The target is a DUF3168 domain-containing protein from Enterobacteriaceae. Its site combines a short piece of helix with strands and loops, and includes the end of the chain.

Target sequence: MTPPMADRVRSMLVSAGLTTAFTCQSFFWDDSGNKSEAFMVFKPAGGGILRQDEGGTYMVQLDVISAINEDRKANTAAMSIIDYVQANPIADPCIGYIESYGMPQPMLTAEGRAVFSLRFRCVYGE

The starting design, a 78-residue minibinder, is the first lead: HPPTEEEKRELRELIKEINILVIKLKAMARRQGNEDALKEVERKAEDLRKYAKAHDAKALIELKKKLIPVYIRLKANE

Predicted starting complex, target first:
Amino acid sequence: MTPPMADRVRSMLVSAGLTTAFTCQSFFWDDSGNKSEAFMVFKPAGGGILRQDEGGTYMVQLDVISAINEDRKANTAAMSIIDYVQANPIADPCIGYIESYGMPQPMLTAEGRAVFSLRFRCVYGE
Amino acid sequence: HPPTEEEKRELRELIKEINILVIKLKAMARRQGNEDALKEVERKAEDLRKYAKAHDAKALIELKKKLIPVYIRLKANE
Repeated sequence: MTPPMADRVRSMLVSAGLTTAFTCQSFFWDDSGNKSEAFMVFKPAGGGILRQDEGGTYMVQLDVISAINEDRKANTAAMSIIDYVQANPIADPCIGYIESYGMPQPMLTAEGRAVFSLRFRCVYGE
Repeated sequence: HPPTEEEKRELRELIKEINILVIKLKAMARRQGNEDALKEVERKAEDLRKYAKAHDAKALIELKKKLIPVYIRLKANE
């Protein structure tokens, strides 16, 4: 079974050492309640039509969620991930071409965690 | 001099273009049952990853040129 693109992007970034201070999760954020824990949540974010013989476009959202009062660490992690993806557009054969798109807009949760939402577009065909 | 932002963008567009061509050629080879062409294209996909990691624009341009004969051969059998 081929893993979802969100999990492939997660695996690539874990292997690149870009997630080490964060708890990685897939699909939904499961907040432990631990104020010192930071998270990275990898979500499918839509995609193109998969009916053509030219493969498909796969969108992935990554939410980088700070520990309380650690918004700068989350911002730095988010920017490092964007820089890596932009420098390495074909880093993983299971992802194909990847690019960062849009501008991250930081948000605050009710508890004061910073959330940086990153978006990636992957072009893949086996 | 270091690469400009335009040069970086052009390199990424070239990589994207070659990736799309590889996807198309694999699909053509699979539809025709042409296992030899499929393996040839898969080797070129490995070269794409290598040259892209090295940011080697010259090698990527040459790779694209080498994919043209594969396309012509596969197209002739459609």

Every structure and binding outcome here is a prediction drawn from a modelled interface, and none is measured.

The first mutant swaps binder Lys26 to Ile, and its predicted binding is far weaker than the current lead's. Lys26, on helix 1, only grazes target Glu126, yet the mutant cannot be placed on the target with confidence. Losing a positive charge near the acidic chain end may matter, though so faint a contact hardly explains the drop.

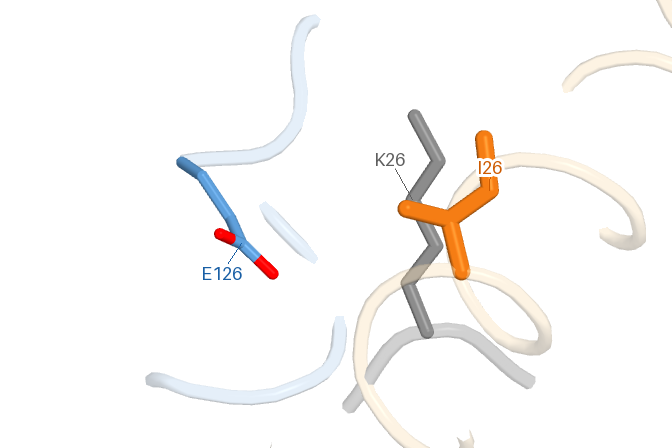
Lys26 to Ile near target Glu126, with the old side chain gray, the new one orange and target residues blue. Here and below, any dashes link polar atoms that lie close in one sampled model; only those that persist from model to model count as bonds in the text.

Consider Leu48 to Tyr, which badly hurts predicted binding. Both side chains rest against target Ile90 from helix 2, but binder Asn19 loses its contact with Ile90 in the mutant. The larger ring may crowd this hydrophobic spot.

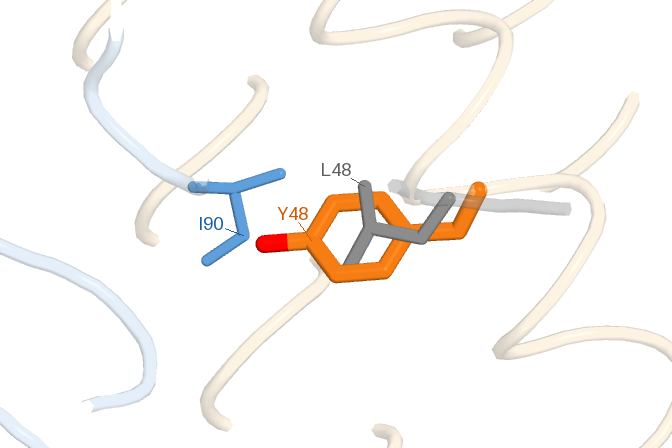
Leu48 to Tyr beside target Ile90.

Introduced into the binder, His55 to Ile impairs predicted binding. This loop histidine hydrogen-bonds to the backbone of target Ala87. Isoleucine has no polar group to do so and makes no lasting contact, which probably accounts for the loss.

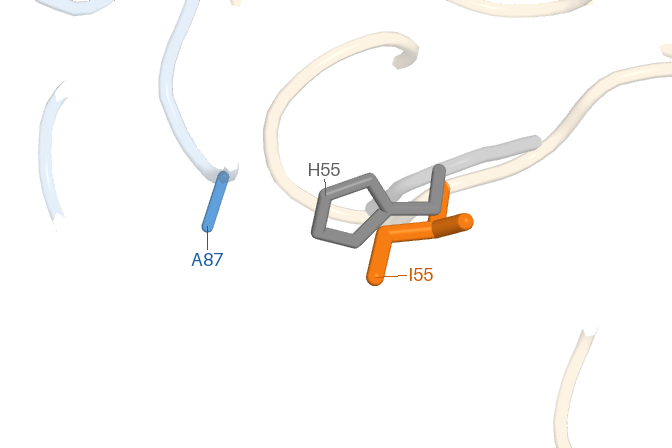
His55 to Ile near target Ala87.

For Arg12 to Leu, the predicted outcome is a loss of affinity. On helix 1, Arg12 lies against target Gln86 and Pro89 and hydrogen-bonds to the Gln86 backbone. Leucine keeps only Pro89, suggesting that hydrophobic contact alone cannot replace arginine here.

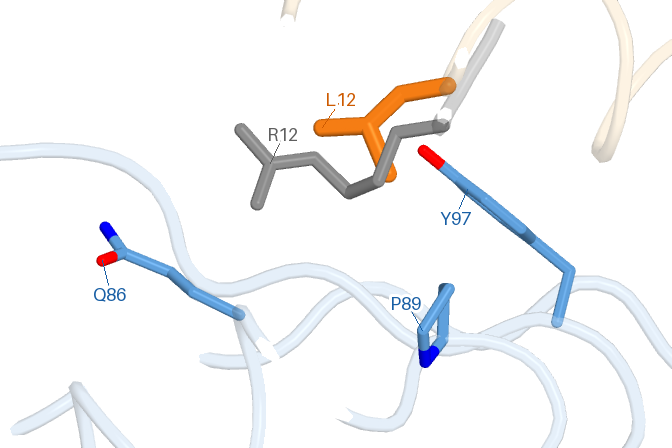
Arg12 to Leu with target Gln86, Pro89 and Tyr97.

Arg12 to Trp, modelled against the target, shows a large loss in affinity. No reliable bound arrangement emerges, so its contacts cannot be read. The rigid indole may not fit where the flexible arginine reaches target Gln86.

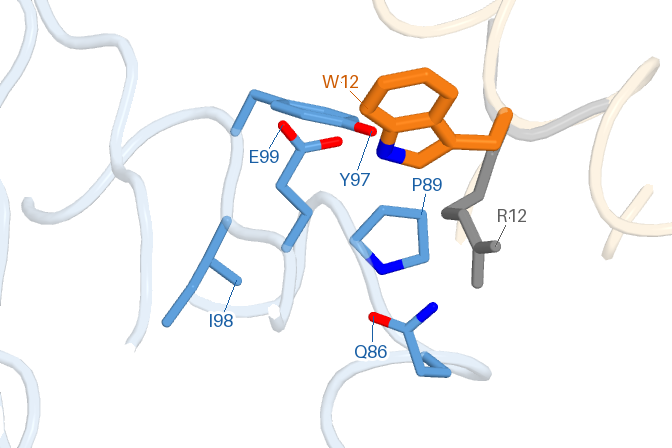
Arg12 to Trp, laid onto the earlier design's pose, with target Gln86, Pro89, Tyr97, Ile98 and Glu99.

With Asn19 to Leu, predicted binding is far weaker than the current lead's. In the middle of helix 1, Asn19 touches target Ile90 and Tyr97 and hydrogen-bonds to the Val123 backbone. Leucine keeps that packing and adds Gly96, but forfeits the bond, and binder Ile23 also leaves Val123. The position appears to need a polar group as well as packing.

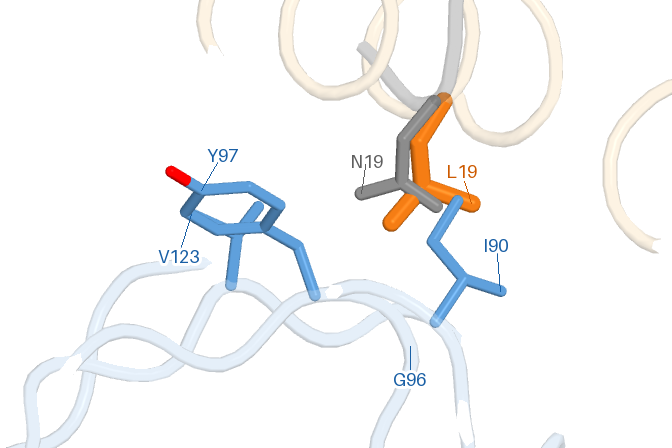
Asn19 to Leu among target Ile90, Gly96, Tyr97 and Val123.

Take Lys16 to Val, which is predicted to hurt binding severely. Lys16, on helix 1, lies along target Tyr97 and forms a salt bridge with Glu99, whereas the mutant has no dependable placement. Short, uncharged and less suited to a helix, valine probably fills neither role.

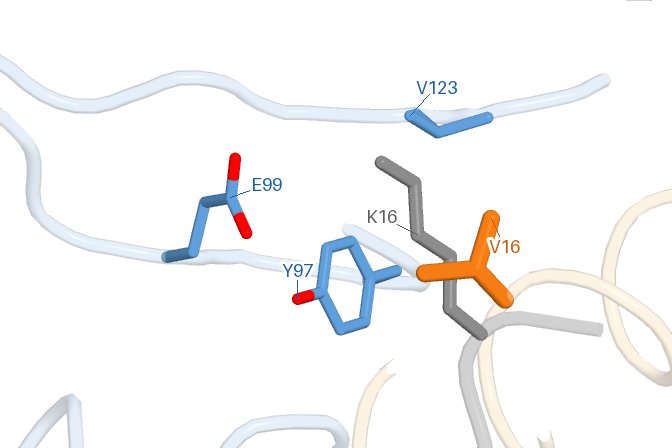
Lys16 to Val with target Tyr97, Glu99 and Val123.

In this binder, Asn19 to Tyr improves predicted binding and becomes the current lead. The ring keeps target Ile90 and Tyr97 and also meets Gly96, Val123 and Tyr124, while the hydrogen bond moves from the Val123 backbone to that of Gly125. Unlike leucine, tyrosine offers both a broad surface and a polar tip. That seems to outweigh the packing that binder Arg12 and Ile23 give up.

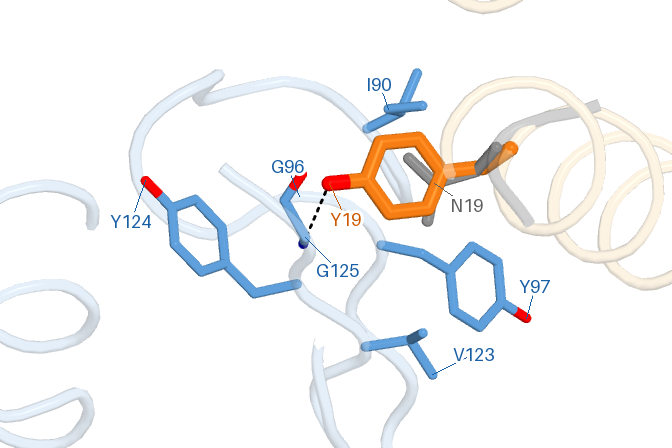
Asn19 to Tyr among target Ile90, Gly96, Tyr97, Val123, Tyr124 and Gly125.

For His55 to Lys, the prediction is essentially unchanged affinity. Lysine preserves the hydrogen bond to the backbone of target Ala87, so the bond seems to matter more than the ring. The current lead keeps His55.

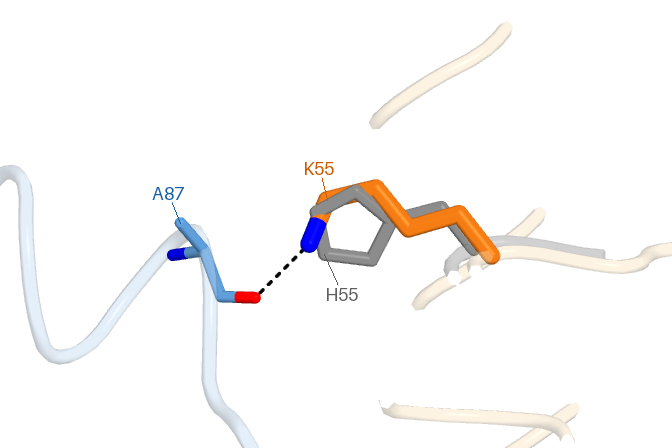
His55 to Lys near target Ala87.

Lys24 to Arg, modelled against the target, leaves affinity about the same. This helix 1 lysine only brushes target Glu54, and arginine keeps the charge without finding a steady partner. The swap is not carried forward.

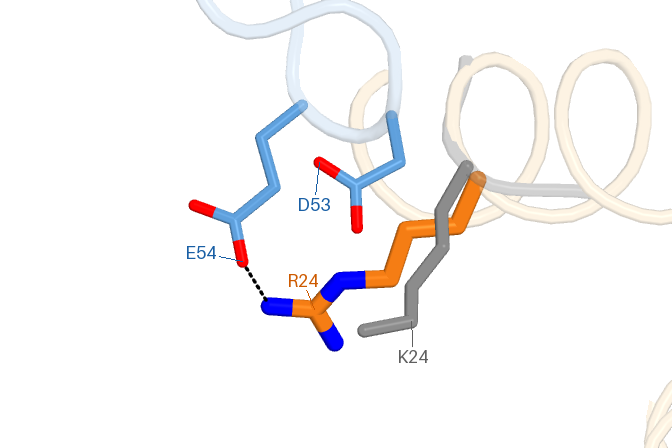
Lys24 to Arg near target Asp53 and Glu54.

With Leu48 to Met, predicted binding is on par with the current lead's. Methionine covers target Ile90 as leucine does, suggesting that a flexible hydrophobic chain fits where tyrosine is poorly tolerated. Leu48 stays.

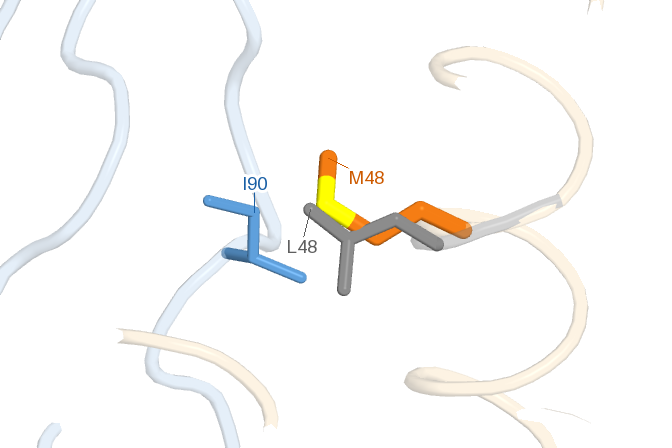
Leu48 to Met beside target Ile90.

Consider Ala45 to Glu, which helps predicted binding and joins Tyr19 in the current lead. Neither residue makes steady contact with the target from this helix 2 position. Elsewhere, binder Lys26 and Arg30 gain hydrogen bonds to the backbone of target Glu126, while Arg30 loses its salt bridge there and Tyr19 leaves target Tyr124. The benefit is presumably indirect, and the contacts do not show how it arises.

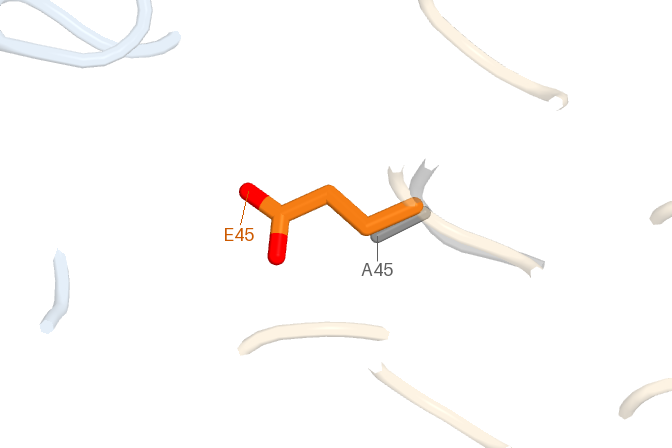
Ala45 to Glu, with no target residue close enough to be drawn.

Introduced into this lead, Lys26 to Asn impairs predicted binding. Lys26 now hydrogen-bonds to the backbone of target Glu126, while asparagine holds no contact, probably because it is too short. Binder Ala27 also loses touch with target Asp53.

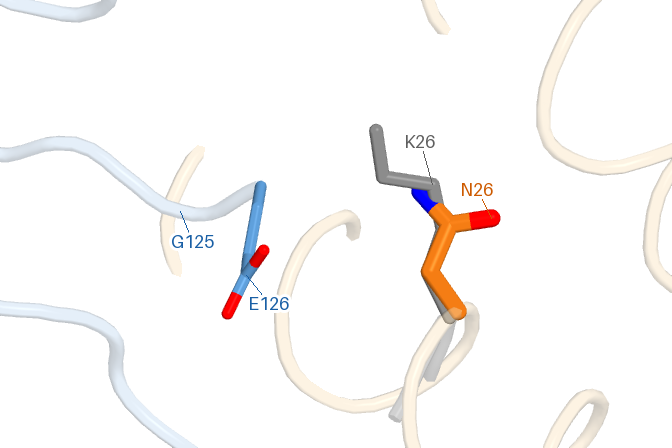
Lys26 to Asn near target Gly125 and Glu126.

For Lys26 to Tyr, the predicted outcome is lower affinity. The bond to target Glu126 disappears and tyrosine finds no replacement. Size and a polar tip seem insufficient without lysine's flexibility or charge.

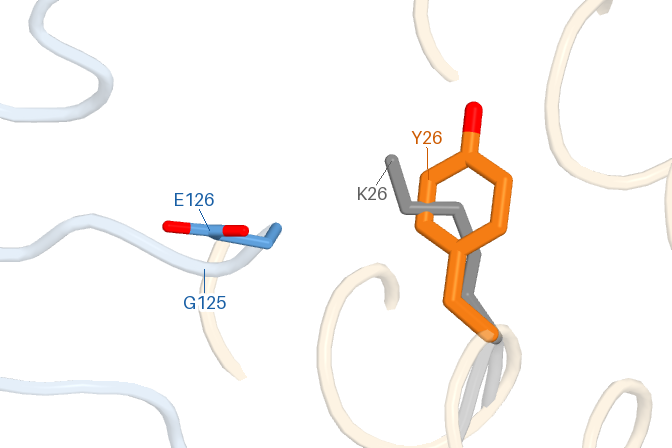
Lys26 to Tyr near target Gly125 and Glu126.

Ile20 to Pro, modelled against the target, loses a great deal of affinity. Ile20 scarcely reaches target Val123, and proline makes no stable contact. However, binder Lys16 loses its salt bridge to target Glu99, and binder Tyr19 its bond to target Gly125. Proline lacks the amide hydrogen a helix relies on, so it likely distorts helix 1 and displaces these neighbours.

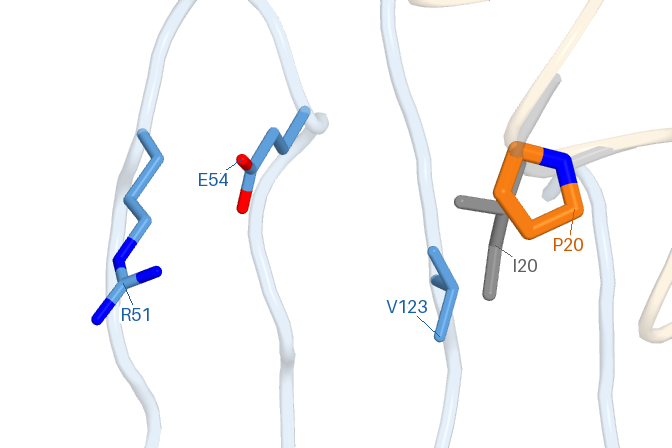
Ile20 to Pro with target Arg51, Glu54 and Val123.

With Arg12 to Tyr, predicted binding is far weaker than the current lead's. Tyrosine retains the packing and hydrogen bond at target Gln86 and adds Pro89, but the bond from the binder's backbone to target Tyr97 is gone. That loss, the missing charge or the ring's bulk may contribute, though the contacts do not explain so large a fall.

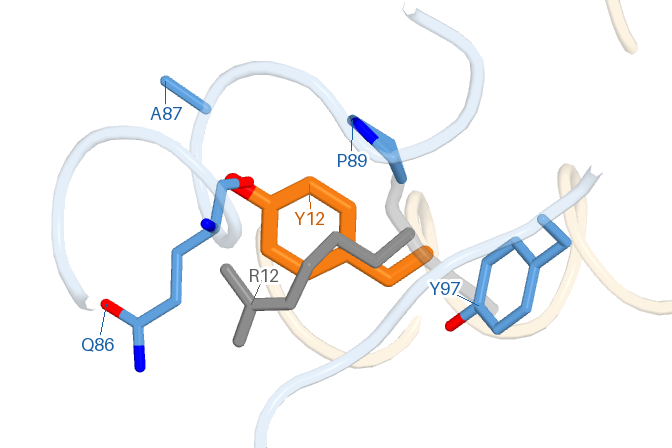
Arg12 to Tyr with target Gln86, Ala87, Pro89 and Tyr97.

Take Tyr19 to Phe, which hurts predicted binding. The ring still sits against target Ile90, Gly96 and Tyr97 and picks up Val123, but cannot hydrogen-bond to Gly125. Binder Lys26 also loses its bond to target Glu126. Since only the hydroxyl is removed, it appears to be an important part of tyrosine's advantage.

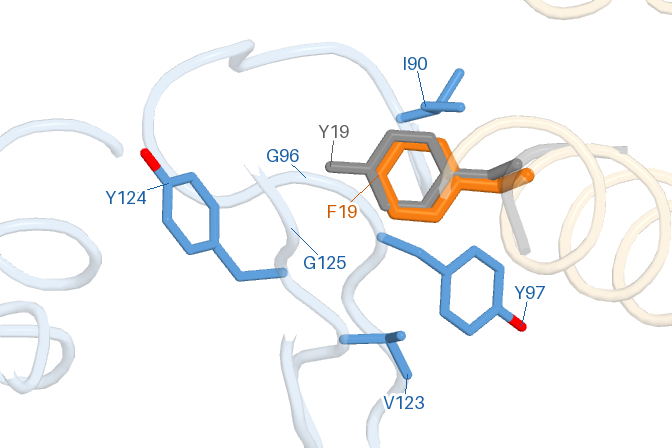
Tyr19 to Phe among target Ile90, Gly96, Tyr97, Val123, Tyr124 and Gly125.

In this binder, Lys26 to Arg has little effect on predicted binding. Arginine keeps the bond to the backbone of target Glu126, leans on that residue and also bonds to the Gly125 backbone. Either long, positive side chain seems sufficient, and Lys26 stays.

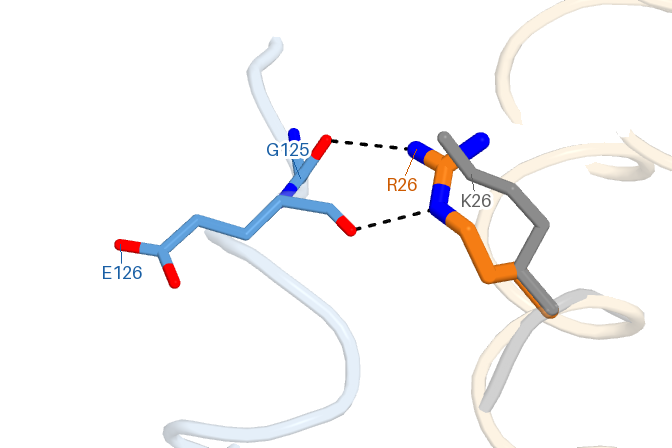
Lys26 to Arg near target Gly125 and Glu126.

For Arg12 to Glu, the prediction is a loss of affinity. Glutamate still touches target Gln86 and keeps its own backbone bond to target Tyr97, but loses the bond to the Gln86 backbone. The likely reason is that a carboxylate cannot donate a hydrogen bond to a carbonyl.

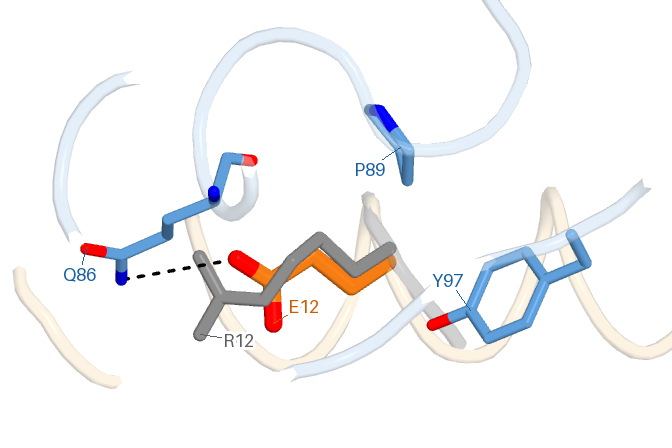
Arg12 to Glu with target Gln86, Pro89 and Tyr97.

The best design overall carries Asn19 to Tyr and Ala45 to Glu. It is predicted to bind far better than the start, with a confidently modelled interface.

Final sequence: HPPTEEEKRELRELIKEIYILVIKLKAMARRQGNEDALKEVERKEEDLRKYAKAHDAKALIELKKKLIPVYIRLKANE

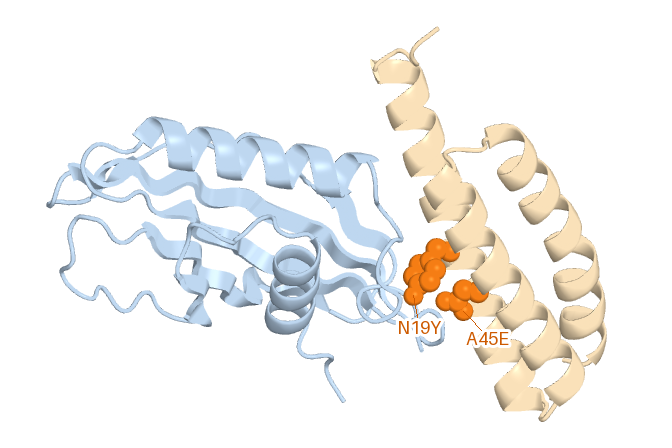
The whole final complex, with the target pale blue, the binder pale orange and the side chains that differ from the start as orange spheres.

The predictions favor a binder that covers the hydrophobic patch of target Pro89, Ile90 and Tyr97 and hydrogen-bonds to the backbone around it. Binder Tyr19 does both, with its ring on the patch and its hydroxyl at target Gly125. Binder position 12 favors arginine for target Gln86, position 16 lysine for Tyr97 and Glu99, and position 26 lysine or arginine for Glu126. Beyond helix 1, binder position 48 takes leucine or methionine against target Ile90, position 55 takes a donor such as histidine or lysine for Ala87, and glutamate at 45 appears to help indirectly.

Other modelled contacts remain untested by swaps: binder Ile15 and Arg49 on the patch, Arg30 at target Glu126, and binder Ile23, Ala27 and Arg31 along the target's acidic Asp53 and Glu54. The predictions argue against proline within helix 1, aromatic rings at binder positions 12, 26 and 48, and trading a side chain that makes a hydrogen bond or salt bridge for a purely hydrophobic one.